Interviewer: How does a binder grip a site that mixes exposed loop backbone, aromatic rings and a cluster of flexible, positively charged lysines? That is the problem posed by this DinB family protein from Coxiella burnetii.

The target sequence is: MKMNVIKMANNYFEYNRWANRQLLTDLKTAGAVYDKALPISFGSFHQLLMHIYYYDVKVYKKIVKKKLNPEINKNIDRDSLFELIDQYSTKWLDWARGLYNNHSNLDSNVILELSDLYNHNIYHRGQISAALAMLDYPSTSLDIYVYREQMRANAVDA

The starting minibinder, 63 residues long, is: SDEEEKDRKFFAIMDYFSAEWEALFREYQEIVASGNNTEEDTQEFQRKNQELWDQQYAALEGI

Backbone model:
Amino acid sequence: MKMNVIKMANNYFEYNRWANRQLLTDLKTAGAVYDKALPISFGSFHQLLMHIYYYDVKVYKKIVKKKLNPEINKNIDRDSLFELIDQYSTKWLDWARGLYNNHSNLDSNVILELSDLYNHNIYHRGQISAALAMLDYPSTSLDIYVYREQMRANAVDA
Amino acid sequence: SDEEEKDRKFFAIMDYFSAEWEALFREYQEIVASGNNTEEDTQEFQRKNQELWDQQYAALEGI
């Protein structure tokens, strides 16, 4: 039972990093639209991604309780922000791997926080993906089914 | 410790501005729900988002 929850957390954070990487790749094609005022949460793709990053940092510090000093930079450029998002996707996955390898336990409050983080990231990625599509830019499907099909295909080809 | 106090301030700033961000988005959504929203409303919404972002960063720099 507890191993099932930790296995789900590992699967979630694998998906989370994959989904972020797909979305950030698409956003590299956005050009001037990346900074455009849009009717989405936080007002533009850049500002929404800044929110996603800081929410990741907040939850990570709260749950993992490591002494980390994240870079606070209001003038961060697109590519630097993308790297920070990818770094935290990787930090989450490493943390989840550690739980699995150490046969750790998660209390119910941590499980709820992780569920909130999972839903938060899916919600906002959906806003960006839909807005890209509505603006006639490439918008790769972030459906978890697509992820699982790619993982199945990769395992067959290996 | 000093690190724990910095974390407490960081969490407090994030919680405060999360409420401000939600209120701003709700205000904009009420304009959209009216059916009378314009491109100028979207530009004003973005300008207000930028103001909140600047305020949040100023608070974070003060930790």

Designer: It lays two helices across the site, offering hydrophobic side chains to the rings and loops and acidic ones to the lysines. All structures and binding effects here are computed rather than measured. Each candidate carries mutations in the binder and is compared with the parent sequence, the best design up to that point.

Interviewer: How should F11L/W53M rank against the starting sequence?

Designer: Below it in predicted binding. L11 keeps target K58 and K62 but loses K61, while M53 keeps target M50 and trades Y54 for Q47. Losing broad aromatic surfaces may be the cost, though either mutation could be responsible.

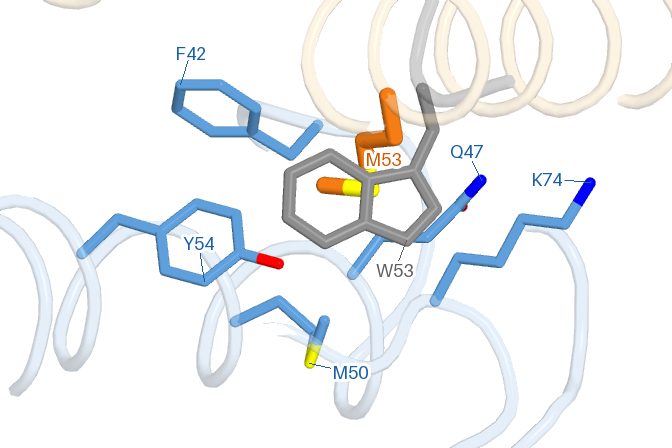
W53M near target M50, Q47 and Y54, with the old side chain gray, the new one orange and target residues blue. Dashes in these pictures mark polar contacts in a single prediction; a bond that most other predictions lack is treated as absent in the text.

Interviewer: Tighter or looser binding after Y28T/Y57S?

Designer: Much looser, by prediction. In the parent sequence, Y28 rests on target P39, and Y57 lies against target I72, N73 and K74. The candidate cannot be placed reliably, so its contacts are unknown. Small polar side chains may be unable to reach those loops.

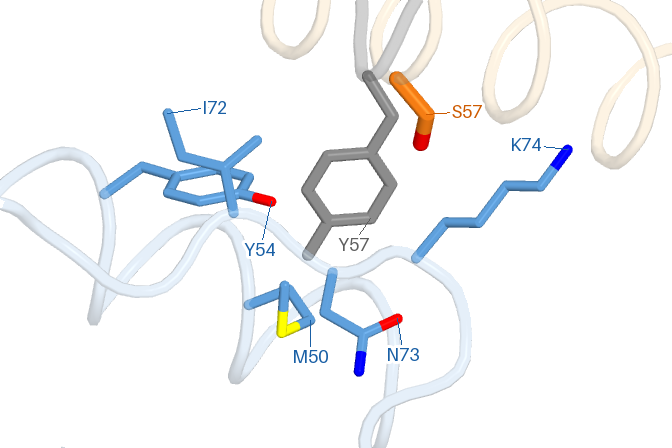
Y57S, shown with target I72, N73 and K74.

Interviewer: Is F45Y likely to make the binder stickier?

Designer: Yes, it is predicted to be stickier, and it becomes the parent sequence. On helix 2, F45 touched target G43, whereas Y45 lies against target P39 and I40. Binder Q46 and W53 also gain hydrogen bonds to the target backbone at A37 and F42. Some packing is lost elsewhere, but the added hydroxyl seems to seat the helix better along this loop.

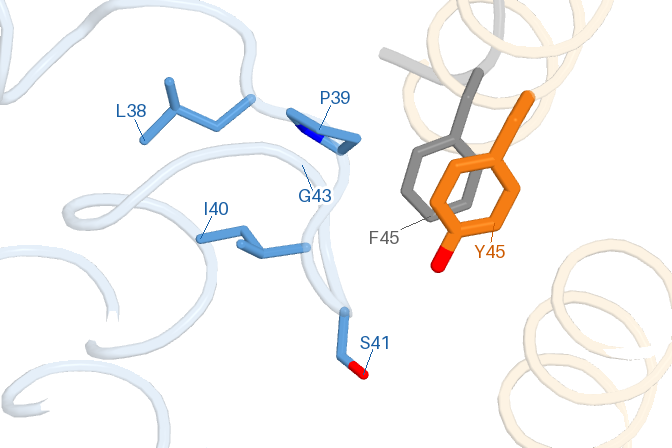
F45Y beside target P39, I40 and G43.

Interviewer: What does E4K/F25W do to affinity?

Designer: Nothing meaningful in the prediction, so the parent sequence stays. Position 4 has no lasting target contact with either charge. W25 keeps target S41 and adds I40, and binder N49 gains a hydrogen bond to the backbone of target G43, without evident benefit.

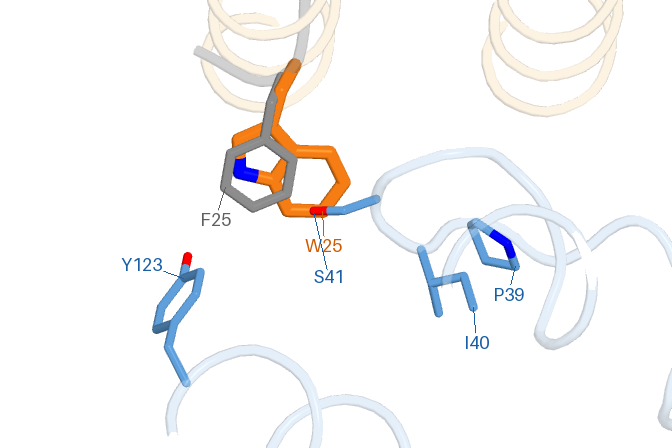
F25W beside target I40 and S41.

Interviewer: Does Q46L hold onto the target as well as before?

Designer: Just as well, as modelled, though it is not carried forward. Leucine still sits against target A37 and L38 but cannot make glutamine's hydrogen bond to the A37 backbone. Hydrophobic contact may make up for that bond.

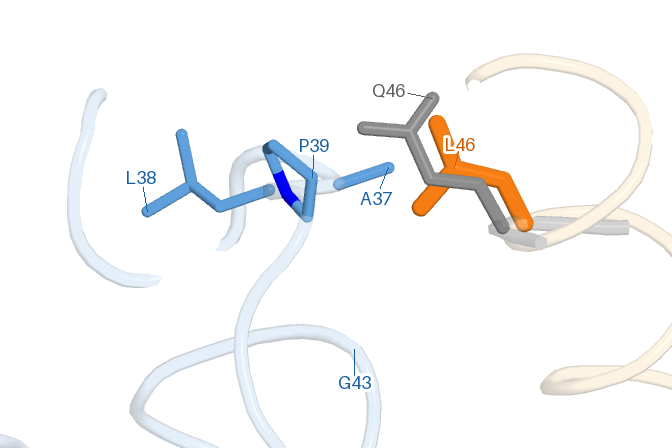
Q46L next to target A37 and L38.

Interviewer: What is the effect of F11Q/W53L on binding?

Designer: Negative, by prediction, and the binder shifts position. Q11 exchanges packing against target K58, K61 and K62 for a hydrogen bond to the K58 backbone. W53 bonded to the backbone of target F42 and touched F42, Q47, M50, H51 and Y54; leucine reaches only Q47. It probably underfills that space, although its effect is not isolated.

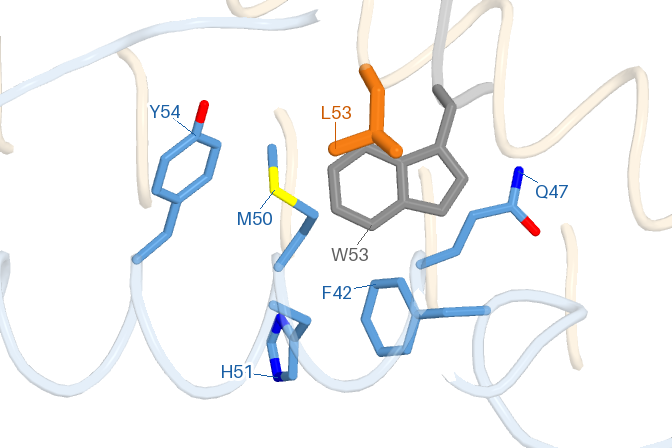
W53L among target F42, Q47, M50, H51 and Y54.

Interviewer: Where does D15N rank against the parent sequence?

Designer: Below it in computed binding. D15 only grazes target K58 in this parent, and N15 has no stable contact. Binder Q46 also loses its backbone hydrogen bond. Asparagine is about the same size but neutral, which suggests that attraction to the lysine matters even without close contact.

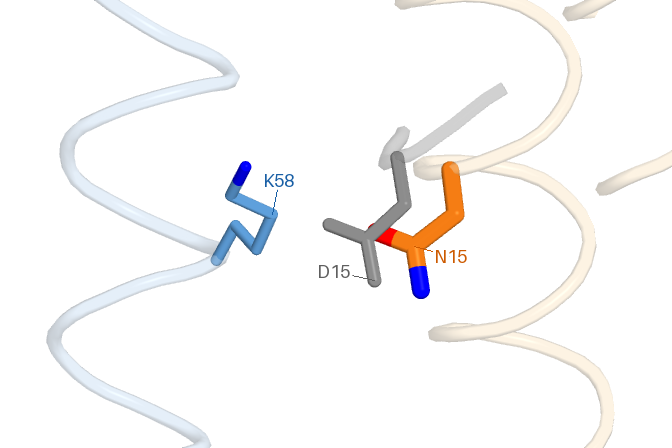
D15N near target K58.

Interviewer: Is binding tighter or looser with E3L?

Designer: The prediction is far looser. E3 brushes target K67 and N69, while L3 lies against K67. Farther away, binder Y45 loses target P39 and binder Q46 loses its backbone bond. Removing an acid near a lysine may hurt, but the contacts do not explain so large a drop.

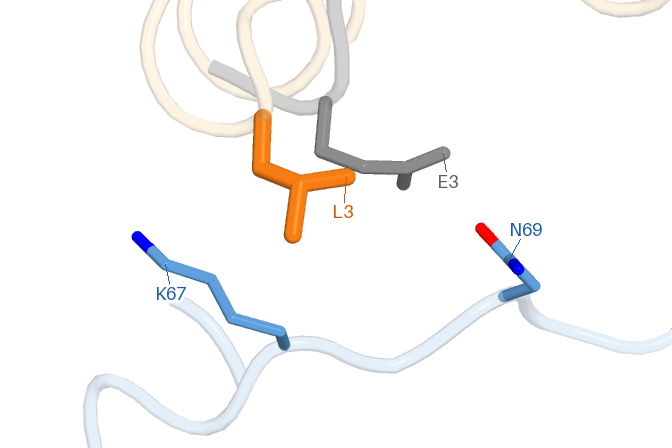
E3L near target K67 and N69.

Interviewer: Should F11I/W21L make the binder stickier?

Designer: Yes, it is expected to, and both mutations join F45Y in the parent sequence. I11 keeps target K58 and K62 while giving up K61, and L21 touches target F42 as tryptophan did. Binder D7, F10 and M14 gain packing against target K61, Y54 and Y55, respectively. Smaller hydrophobic side chains may let helix 1 settle closer, but neither mutation can be credited alone.

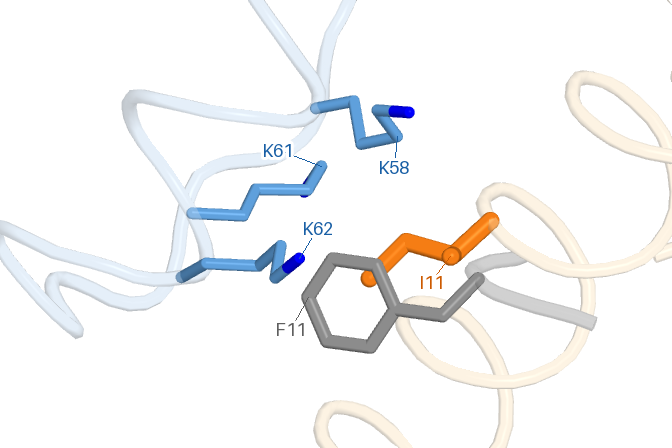
F11I beside target K58, K61 and K62.

Interviewer: What happens to affinity with F25R/Q50M?

Designer: Predicted affinity falls sharply. R25 replaces packing against target I40 and S41 with hydrogen bonds to target S41 and Y123. M50 cannot keep glutamine's hydrogen bond to target Q47, and binder N49 loses its bond there too. The new polar contacts apparently do not repay these losses.

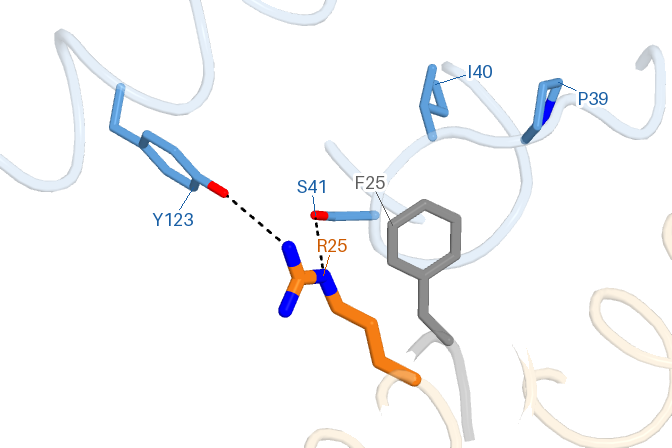
F25R with target I40, S41 and Y123.

Interviewer: Does S18W/E22F still hold on as well?

Designer: No, it is modelled as holding far less well. W18 keeps serine's hydrogen bond to target H51 and spreads over H51, Y54, Y55 and K58, while F22 loses glutamate's contact with target F42. Binder M14, W53 and Q56 each lose a contact in the patch W18 now covers, so the large ring may be crowding out its neighbours.

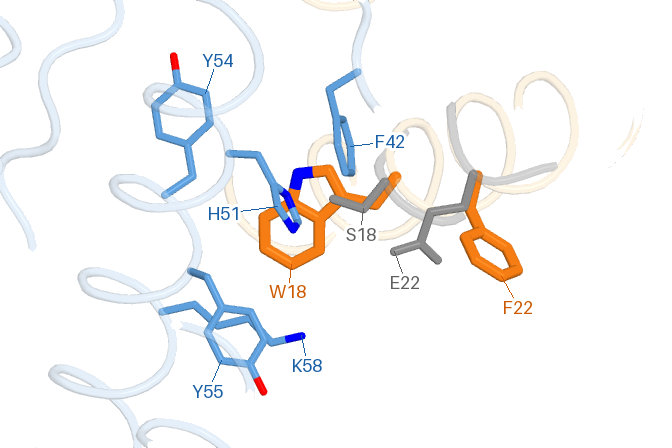
S18W/E22F with target F42, H51, Y54, Y55 and K58.

Interviewer: And the effect of F25N/Y28F?

Designer: Negative, and strongly so in the prediction. F28 still rests on target P39. N25 leaves target I40, touches S41 and F42, and bonds to the F42 backbone. The binder moves, and its F10 and I11 both lose target K58. A new polar attachment may draw helix 1 away from its other contacts.

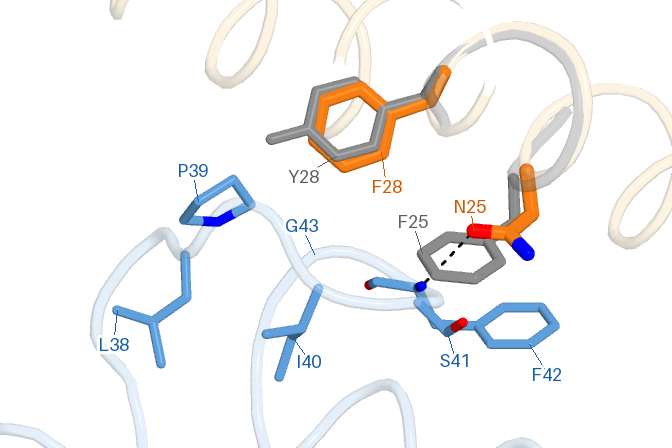
F25N/Y28F near target P39, I40, S41 and F42, with the old binder laid onto the new pose.

Interviewer: How should D15Y be ranked?

Designer: Far below the parent sequence in predicted binding. Here D15 forms a salt bridge with target K58, and tyrosine finds no lasting partner. Other contacts are unchanged. Together with D15N, this points to the negative charge as what the position contributes.

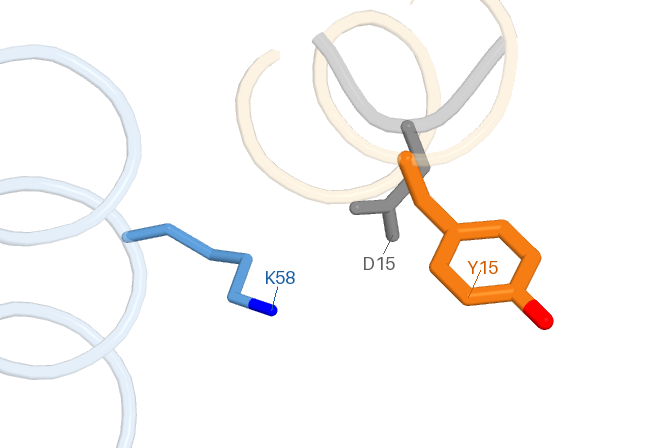
D15Y near target K58.

Interviewer: Tighter or looser after E4K/Q46L?

Designer: Neither, by prediction, and the parent sequence stays. Position 4 again makes no stable contact. L46 gives up the backbone bond to target A37 but touches both A37 and L38, in what again looks like an even exchange.

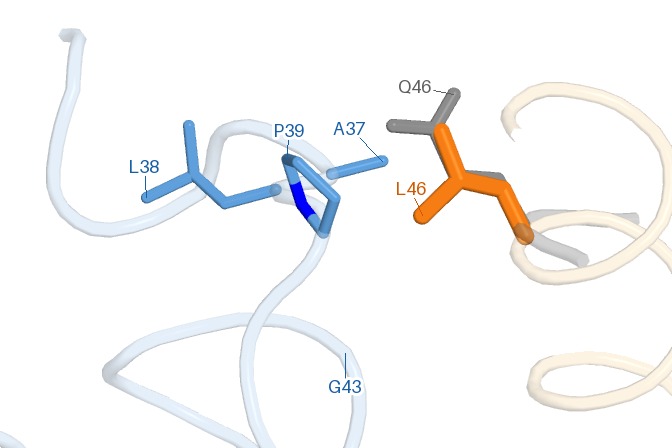
Q46L beside target A37, L38 and P39.

Interviewer: Is E4T/Y57L likely to be stickier?

Designer: No, it is predicted to be less sticky. T4 does not engage the target. L57 keeps target K74 but loses M50, and nearby binder W53 loses target F42 and H51, including its backbone bond. Position 57 is the likelier cause, perhaps because its ring helps hold W53 in place.

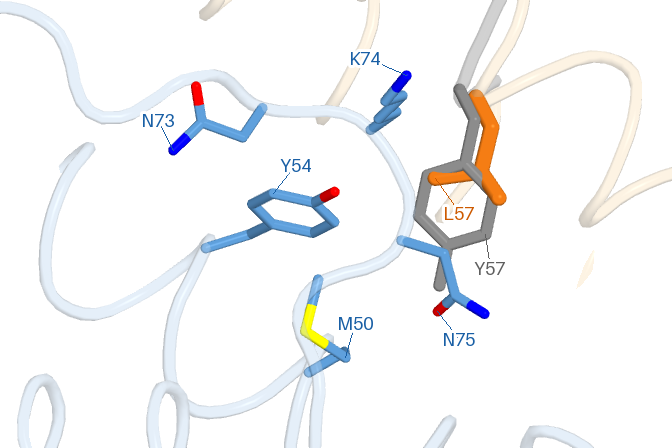
Y57L with target M50 and K74.

Interviewer: What does M14V do to affinity?

Designer: Computed affinity holds steady, and methionine is retained. M14 reaches target Y54, Y55 and K58, while the shorter valine touches only Y54. A hydrophobic contact with that ring may be all this position needs.

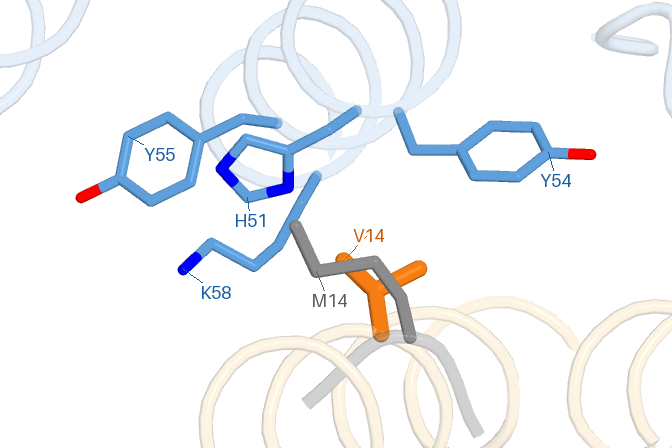
M14V near target Y54, Y55 and K58.

Interviewer: Does Y45V/N49H hold the target as well as the parent sequence?

Designer: No, its predicted hold is much weaker. In this parent, Y45 hydrogen bonds to the backbone of target I40, and N49 to target Q47 and the F42 backbone. V45 loses steady contact, and H49 merely leans on target F42 and G43. Exposed loop backbone offers polar groups for bonding, and packing seems a poor substitute here.

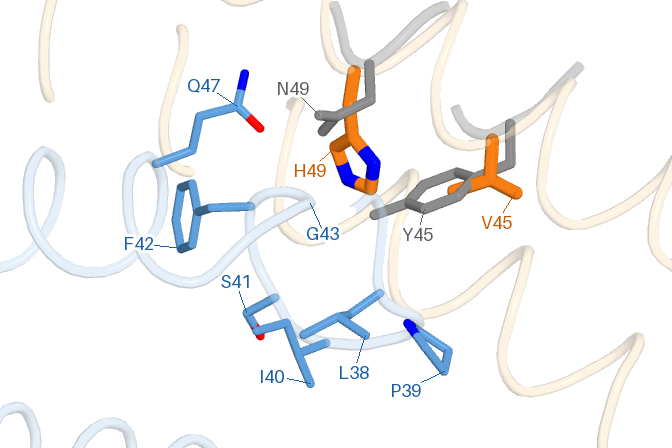
Y45V/N49H with target I40, F42, G43 and Q47.

Interviewer: How does D7L/F25L affect binding?

Designer: Negatively, by a wide predicted margin. L7 still touches target K61 but cannot form the salt bridge. L25 keeps target I40 and S41 and adds P39, while binder S18 and Q46 lose their hydrogen bonds. The missing charge is a plausible cause, though the loss of the ring at 25 may also count.

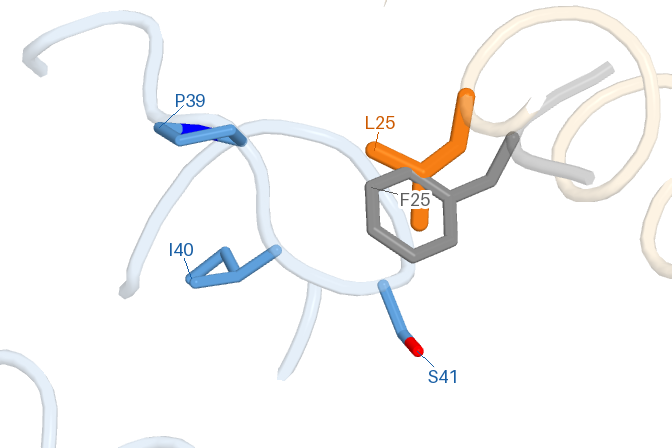
F25L beside target P39, I40 and S41.

Interviewer: Where does Q46M/Q56S rank?

Designer: Below the parent sequence in modelled binding. M46 lies against target A37 and L38 without the backbone bond, and S56 no longer reaches target Y54. Since leucine makes a similar exchange at 46 without penalty, the shortening at 56 is the likelier cause.

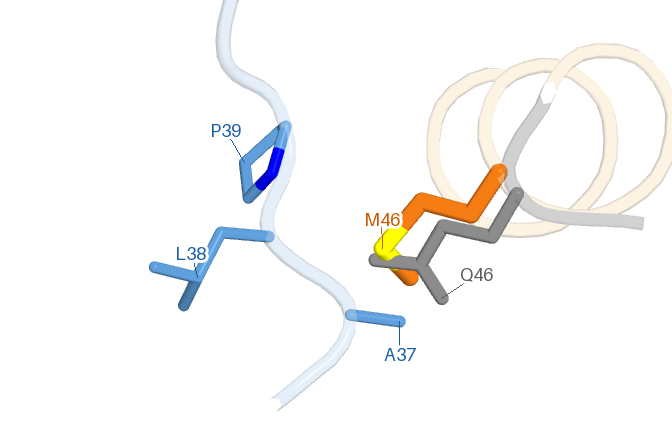
Q46M next to target A37 and L38.

Interviewer: Which design comes out best overall?

Designer: The one carrying F11I/W21L/F45Y. It is predicted to bind far better than the start, and its interface is modelled with confidence.

Its sequence is: SDEEEKDRKFIAIMDYFSAELEALFREYQEIVASGNNTEEDTQEYQRKNQELWDQQYAALEGI

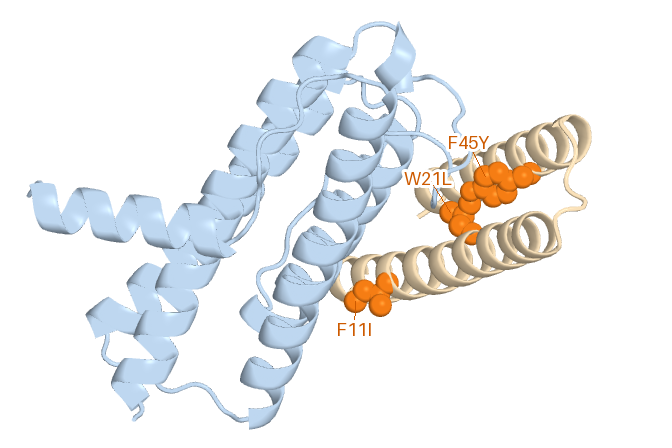
The final complex, with the target pale blue, the binder pale orange and the side chains of F11I/W21L/F45Y as orange spheres.

Interviewer: So what does this target want from a binder?

Designer: Along the target loop from A37 to G43, the predictions favor side chains that hydrogen bond to backbone, notably binder Y45, N49 and W53. That tryptophan also spans target F42, Q47, M50, H51 and Y54, with binder Q50, Q56, Y57 and L60 extending the helix 2 surface. From helix 1, the rings of F25 and Y28 cover the same loop.

Facing the target's lysines, they favor acids at binder positions 3 and 15, and probably 7, beside hydrophobic F10 and I11, which can lie along the lysines' carbon chains. They also prefer I11 and L21, as a pair, to the larger aromatics.

Binder positions 4, 14 and 46 tolerate some change, and 25 accepts tryptophan. The predictions argue against removing those acids, shrinking the aromatics at 25, 45, 53 or 57, or putting bulk at S18, although most of those warnings rest on paired mutations.